Side-chain preferences of a nanobody modelled against a Sphingomonas response regulator

The target is a response regulator receiver protein from Sphingomonas, and the sequence used may represent just one domain. The site addressed by the nanobody (VHH) spans two helical segments, neighboring loops and a strand residue.

Target sequence: MPGRSVRERVLLVDSQDESRRALQLLLQGCGMDVRAFSSAAAAMAETMLEQIRTLLIARQLSDGDAIELLRRLAARGWRGRAILIAGESHAELDDAARDAGFAGVVKKPVGRLELLGALAR

Starting nanobody: QLQLVESGGGLVQAGGSMRLSCAASGFTIYGYAGWHRQAPGKQRELVAKINAFGTTYDDSVKGRFTISRDNTKNTVYLQMNSLKVEDTAVYYCAALDFPPDSVRTYWGQGTQVTVSS

Structure prediction before any mutation:
Amino acid sequence: MPGRSVRERVLLVDSQDESRRALQLLLQGCGMDVRAFSSAAAAMAETMLEQIRTLLIARQLSDGDAIELLRRLAARGWRGRAILIAGESHAELDDAARDAGFAGVVKKPVGRLELLGALAR
Amino acid sequence: QLQLVESGGGLVQAGGSMRLSCAASGFTIYGYAGWHRQAPGKQRELVAKINAFGTTYDDSVKGRFTISRDNTKNTVYLQMNSLKVEDTAVYYCAALDFPPDSVRTYWGQGTQVTVSS
């Protein structure tokens, strides 16, 4: 194989500092290369979207809406697995998130098993 | 007041074309919208939807109908070409809104499309 294995690169967008730090540590503990941002605007500045296979987007962003951020990233050609991070998780939210293009929803505070389950989907 | 308003329906000959519009007021259509229809005596069914990754169409309308969105006008469209008598129905616009801690689906009042032979 050429060179060393490249860890899966994940884009994390969460405007809540404590939540973002906790999620970043959890994802790094799962072996991922995490690109974390505190705003939709900062995430949109990311230029290496082709190397990102997974998005985690908090439902409540300081400068926008998670569905709109997903739409903008997809319009720039991004394709992959998007997961919504929300304060609640229930069947109605799960269905609506799936309709909007998310592969799933994970409830805060995020546990390791719940996150791994969402990433496996 | 939060609402969706459809317009553009009416009477059209088979083979003709028609464009439906759905404008939102009181909230923003962020990326998910859909058109449904209900023919007499039938259940409401999905016709087309648009989300972040693209569009999905019912098999009966593929190649003839196109859903699109104009973010500057907060409006969703359904372009209907090569219309058939079986397309006669009331057409409803739907959109999702994700306010904090809830999910809301808004429905328009519907617009009648009648296709004559």

All structures and effects on binding described here come from calculation, not experiment. Residues are numbered sequentially along each chain rather than by an antibody scheme. Each candidate makes one swap in the incumbent, the best design so far, and is compared with it.

At the start, the binder's CDR1 rests Tyr30 on target Asp65, Ile67 and Glu68, and Tyr32 on target Asp99. In CDR2, Phe53 lies against target Leu70, Ala74, Trp78, Arg79 and Gly101, while CDR3 reaches target Arg59 and the helix around Ala96.

The first candidate changes leucine 96 to methionine in CDR3, and predicted affinity falls. The leucine touches target Ala96, whereas the variant cannot be placed reliably. A more flexible side chain may hold that contact less well.

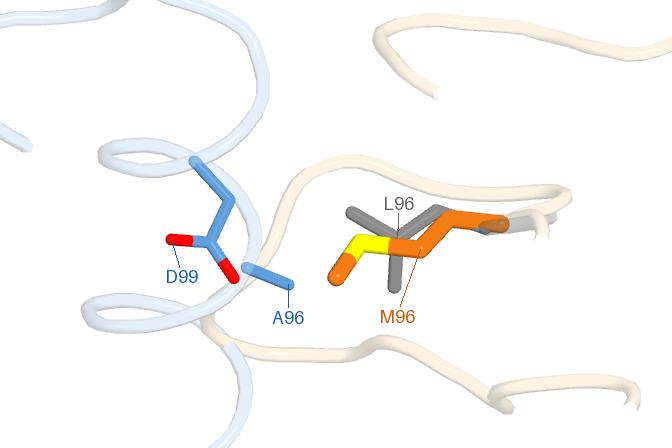
Leucine 96 to methionine is overlaid on the incumbent's pose near target Ala96 and Asp99, with the old side chain gray, the new one orange and target residues blue. Throughout, dashed lines are the polar contacts of just the one model drawn; the discussion ignores those that don't recur across predictions.

Changing leucine 96 to tryptophan is also computed to be unfavorable. Again no dependable pose emerges, so a poor fit of the bulky ring beside target Ala96 is only a conjecture.

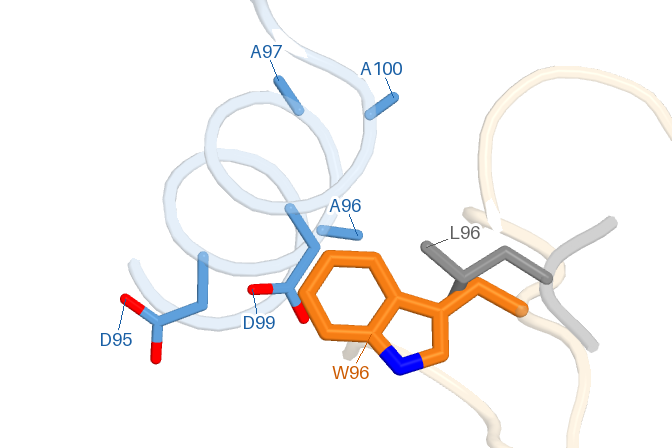
Leucine 96 to tryptophan is overlaid on the incumbent's pose near target Asp95, Ala96 and Asp99.

In CDR2, swapping asparagine 51 to glycine lowers predicted affinity. The asparagine hydrogen-bonds to the backbone of target Asp99 and touches target Ala100. The variant's placement is uncertain, but glycine has no side chain to serve either role.

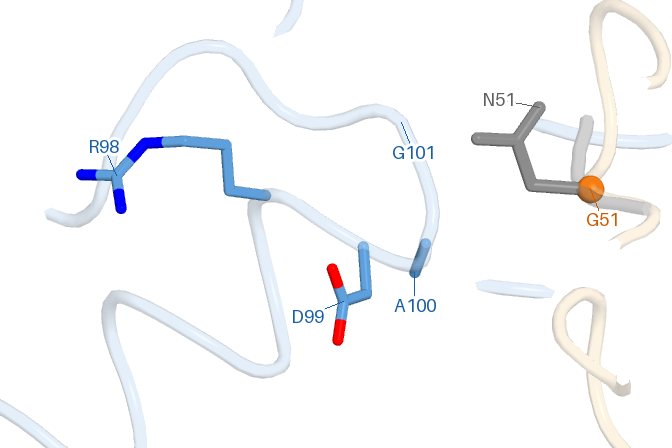
Asparagine 51 to glycine is overlaid on the incumbent's pose beside target Asp99 and Ala100.

With leucine 96 to arginine, predicted affinity rises sharply. Arginine keeps the contact with target Ala96 and adds a salt bridge to target Asp99, so its long aliphatic stem and charged tip appear well matched to this acidic helix. Binder Phe98 also gains a backbone hydrogen bond to target Arg59 and contacts with Leu84 and Ala100, while binder Val103 leaves target Ala96. This candidate becomes the incumbent.

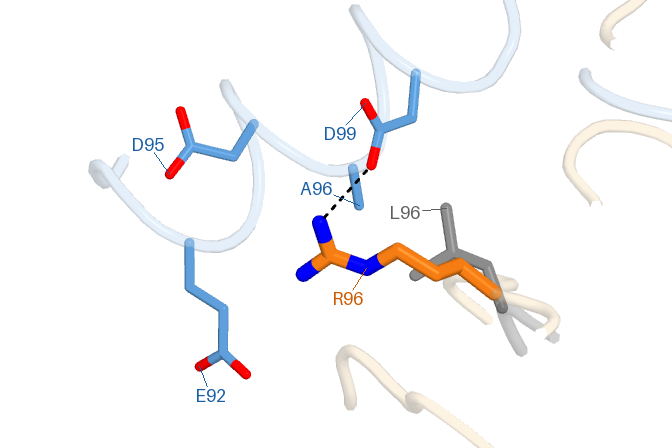
Leucine 96 to arginine is shown with target Glu92, Asp95, Ala96 and Asp99.

The CDR1 swap of tyrosine 32 to asparagine is computed to be strongly unfavorable. The tyrosine lies against target Asp99, and a short amide probably cannot replace its broad surface, although the variant yields no trustworthy pose to check.

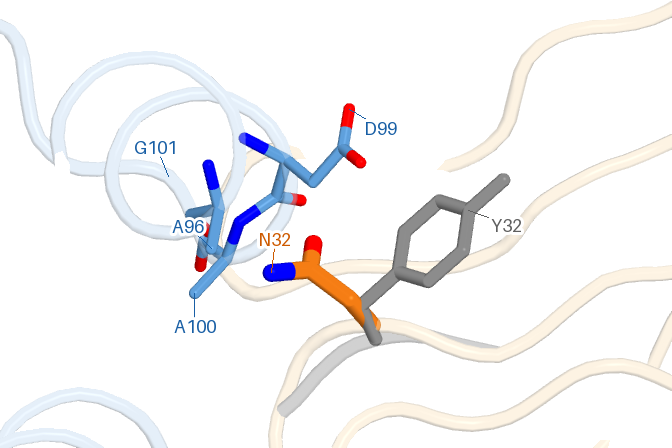
Tyrosine 32 to asparagine is overlaid on the incumbent's pose near target Asp99 and Ala100.

Predicted affinity falls steeply on changing arginine 96 to tyrosine. Tyrosine touches target Ala96 and Asp99 and hydrogen-bonds to the latter, but the salt bridge is gone, and binder Phe98 loses contact with target Leu84, Ala97 and Ala100. A neutral hydrogen bond seems a poor substitute for the charge pair.

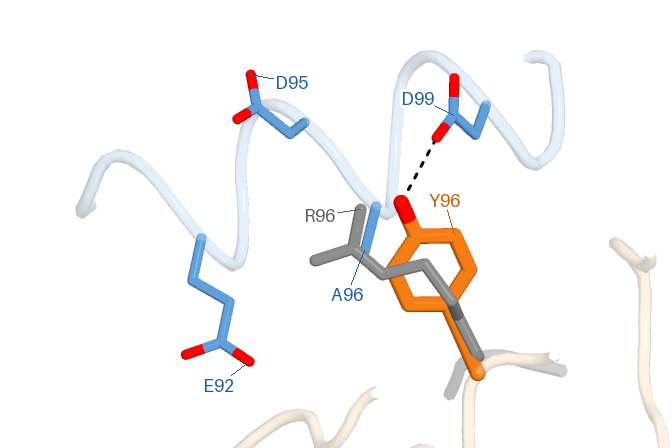
Arginine 96 to tyrosine is shown beside target Ala96 and Asp99.

Taking alanine 52 to tryptophan in CDR2 brings a large fall in predicted affinity. The alanine sits against target Leu70, where there may be little room for an indole, but the variant cannot be positioned well enough to confirm this.

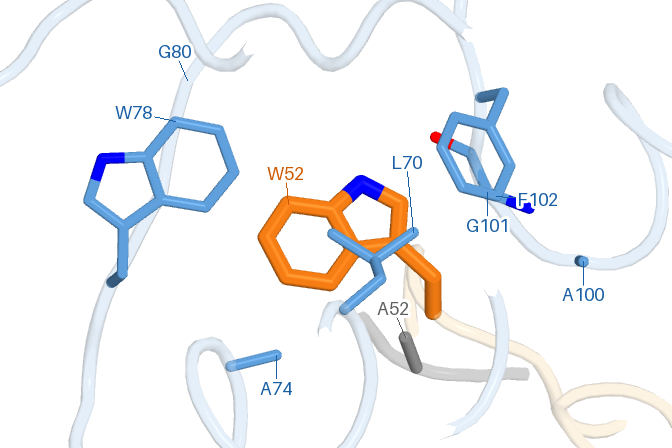
Alanine 52 to tryptophan is overlaid on the incumbent's pose among target Leu70, Ala74, Trp78 and Ala100.

Arginine 96 to valine is computed to be highly unfavorable. No reliable complex results, though a short, uncharged side chain could not preserve the salt bridge to target Asp99 even if it still reached Ala96.

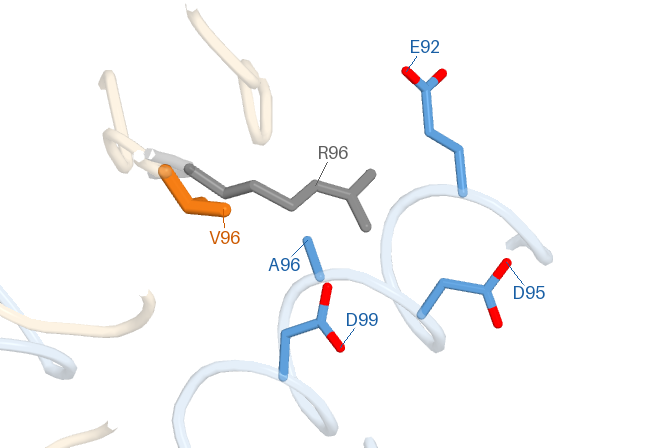
Arginine 96 to valine is overlaid on the incumbent's pose near target Ala96 and Asp99.

Further along CDR3, threonine 105 to lysine raises predicted affinity. The threonine has no consistent partner, whereas lysine forms salt bridges with target Asp95 and Asp99, the likely source of the gain. The pose also shifts: binder Tyr30 now hydrogen-bonds to target Glu68 and Arg71, while binder Asn51 and Ala52 lose contact with target Ala100 and Leu70, respectively, and binder Phe98 loses its hydrogen bond to target Arg59. Lys105 is carried forward with Arg96.

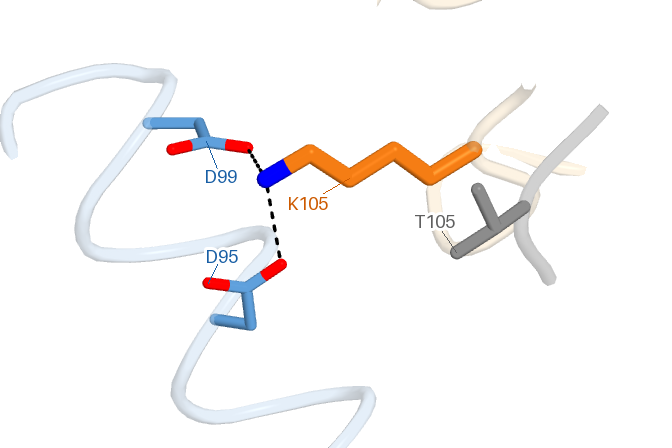
Threonine 105 to lysine is shown with target Asp95 and Asp99.

Swapping proline 99 to tryptophan, also in CDR3, is computed to be favorable. In the incumbent the proline makes no lasting contact, but tryptophan lies against target Arg59, Asp65, Ile67, Leu84, Leu93, Ala96 and Ala97. Its ring plausibly fills a largely hydrophobic hollow between the helices. The binder moves again, and its Tyr30 trades hydrogen bonds to target Glu68 and Arg71 for one to Asp65, settling against Asp65 and Ile67. Trp99 joins the incumbent.

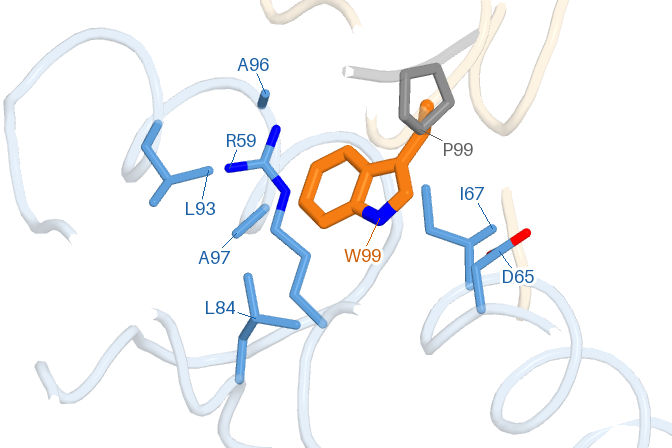
Proline 99 to tryptophan is shown among target Arg59, Ile67, Leu84, Leu93 and Ala97, with the old binder overlaid on the new pose.

When the swap is glycine 31 to leucine in CDR1, predicted affinity falls. The glycine only grazes target Ile67, Asp99 and Ala100, while leucine meets target Arg71 and Ala100. Binder Arg96 and Lys105 gain salt bridges to target Asp95, but binder Tyr30 moves its hydrogen bond from target Asp65 to Glu68, and binder Ala52 loses target Arg71. The added bulk may cost more in disturbing its neighbors than it contributes.

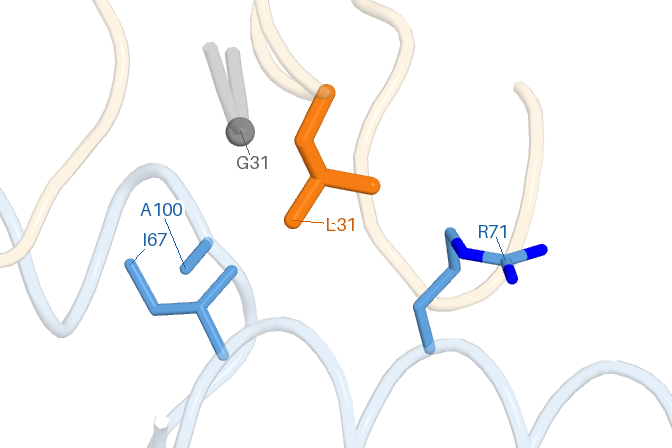
Glycine 31 to leucine is shown with target Ile67, Arg71 and Ala100.

Tyrosine 30 to aspartate is computed to be unfavorable. The hydrogen bond to target Asp65 and the packing against Asp65 and Ile67 disappear, and binder Pro100 comes away from target Arg59. Aspartate finds no stable partner, perhaps because it is short and faces an acidic patch.

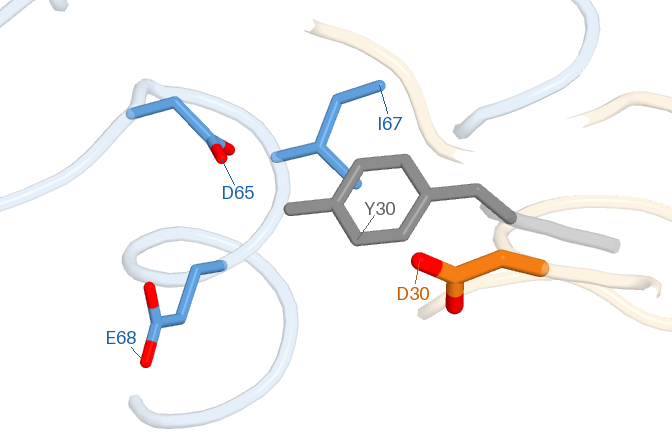
Tyrosine 30 to aspartate is shown near target Asp65, Ile67 and Glu68.

A large drop in predicted affinity follows tyrosine 32 to threonine. Threonine keeps the contact with target Asp99 and adds one with Ala100, so the contacts do not explain the loss. Together with the asparagine result, it suggests that the large aromatic side chain matters.

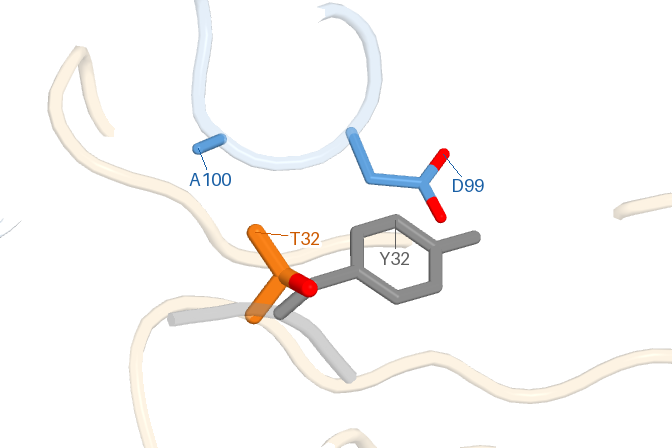
Tyrosine 32 to threonine is shown beside target Asp99 and Ala100.

For tyrosine 30 to glycine, predicted affinity falls sharply. Glycine retains none of the tyrosine's contacts with target Asp65 and Ile67. Binder Ala52 also loses target Leu70 and a backbone hydrogen bond with target Ala100, and binder Trp99 loses target Arg59. New salt bridges from binder Arg96 and Lys105 to target Asp95 apparently cannot compensate.

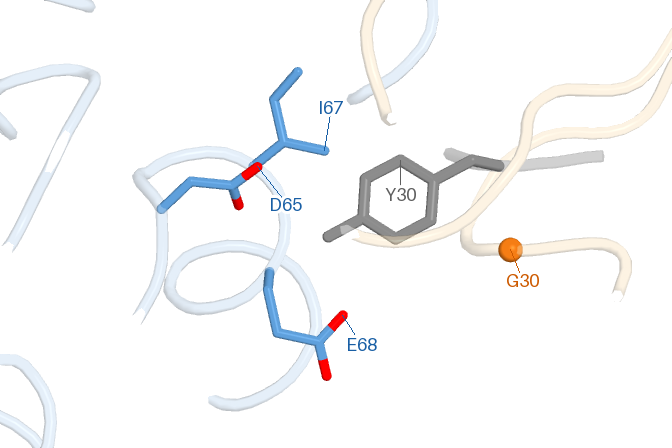
Tyrosine 30 to glycine is shown near target Asp65, Ile67 and Glu68.

Changing lysine 105 to valine lowers predicted affinity. The salt bridge to target Asp99 is lost and valine, like the original threonine, makes no persistent contact, which suggests a need for reach and positive charge.

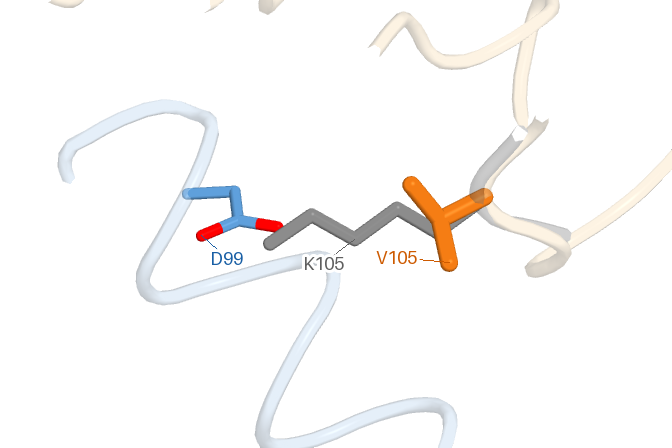
Lysine 105 to valine is shown with target Asp99.

Arginine 96 to methionine is computed to be strongly unfavorable. Methionine still touches target Ala96 but neither packs nor pairs with Asp99. Elsewhere, binder Tyr30 gains a hydrogen bond to the backbone of target Glu68, and binder Pro100 loses its packing against target Arg59. Length without charge appears insufficient.

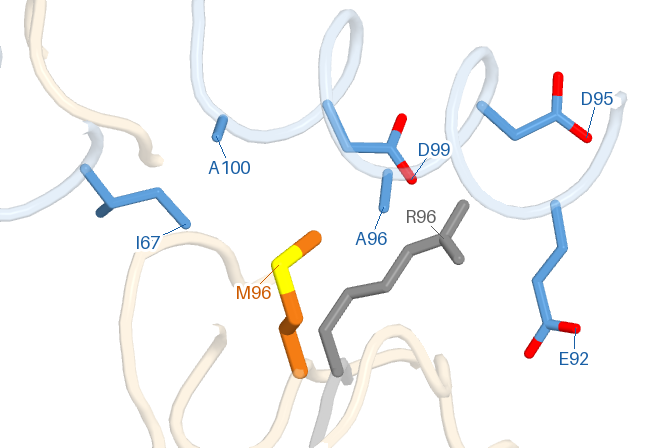
Arginine 96 to methionine is shown with target Asp95, Ala96 and Asp99.

The best design overall combines leucine 96 to arginine, threonine 105 to lysine and proline 99 to tryptophan. Its predicted affinity is far above that of the start, and its interface is modelled with confidence.

Final nanobody: QLQLVESGGGLVQAGGSMRLSCAASGFTIYGYAGWHRQAPGKQRELVAKINAFGTTYDDSVKGRFTISRDNTKNTVYLQMNSLKVEDTAVYYCAARDFWPDSVRKYWGQGTQVTVSS

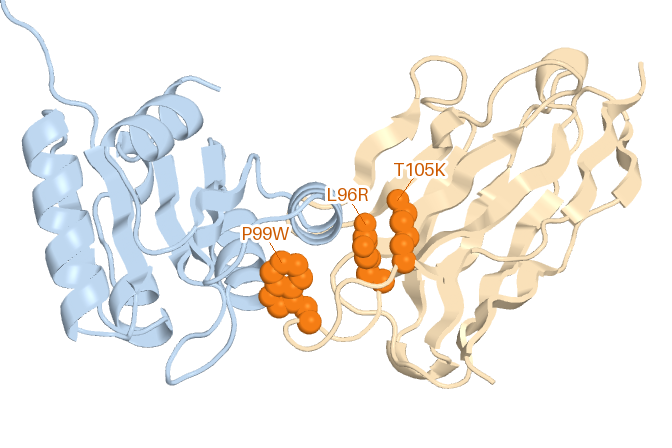
The whole final complex is shown with the target pale blue, the binder pale orange and the swapped side chains Arg96, Trp99 and Lys105 as orange spheres.

The predictions favor a binder that meets the acidic helix, especially target Asp99, with long, positively charged side chains: arginine at position 96 and lysine at 105. They also favor tryptophan at binder position 99, against target Ile67, Leu84 and Leu93, and tyrosines at 30 and 32, against target Asp65 and Asp99. In CDR2 they prefer a hydrogen-bonding asparagine at 51 and a small residue at 52. Binder Phe53, Pro100 and Val103 complete the modelled interface, though no alternatives to them are tested. The predictions disfavor neutral residues at 96 and 105, loss of either tyrosine ring, removal of the side chain at 51, and added bulk at 31 or 52.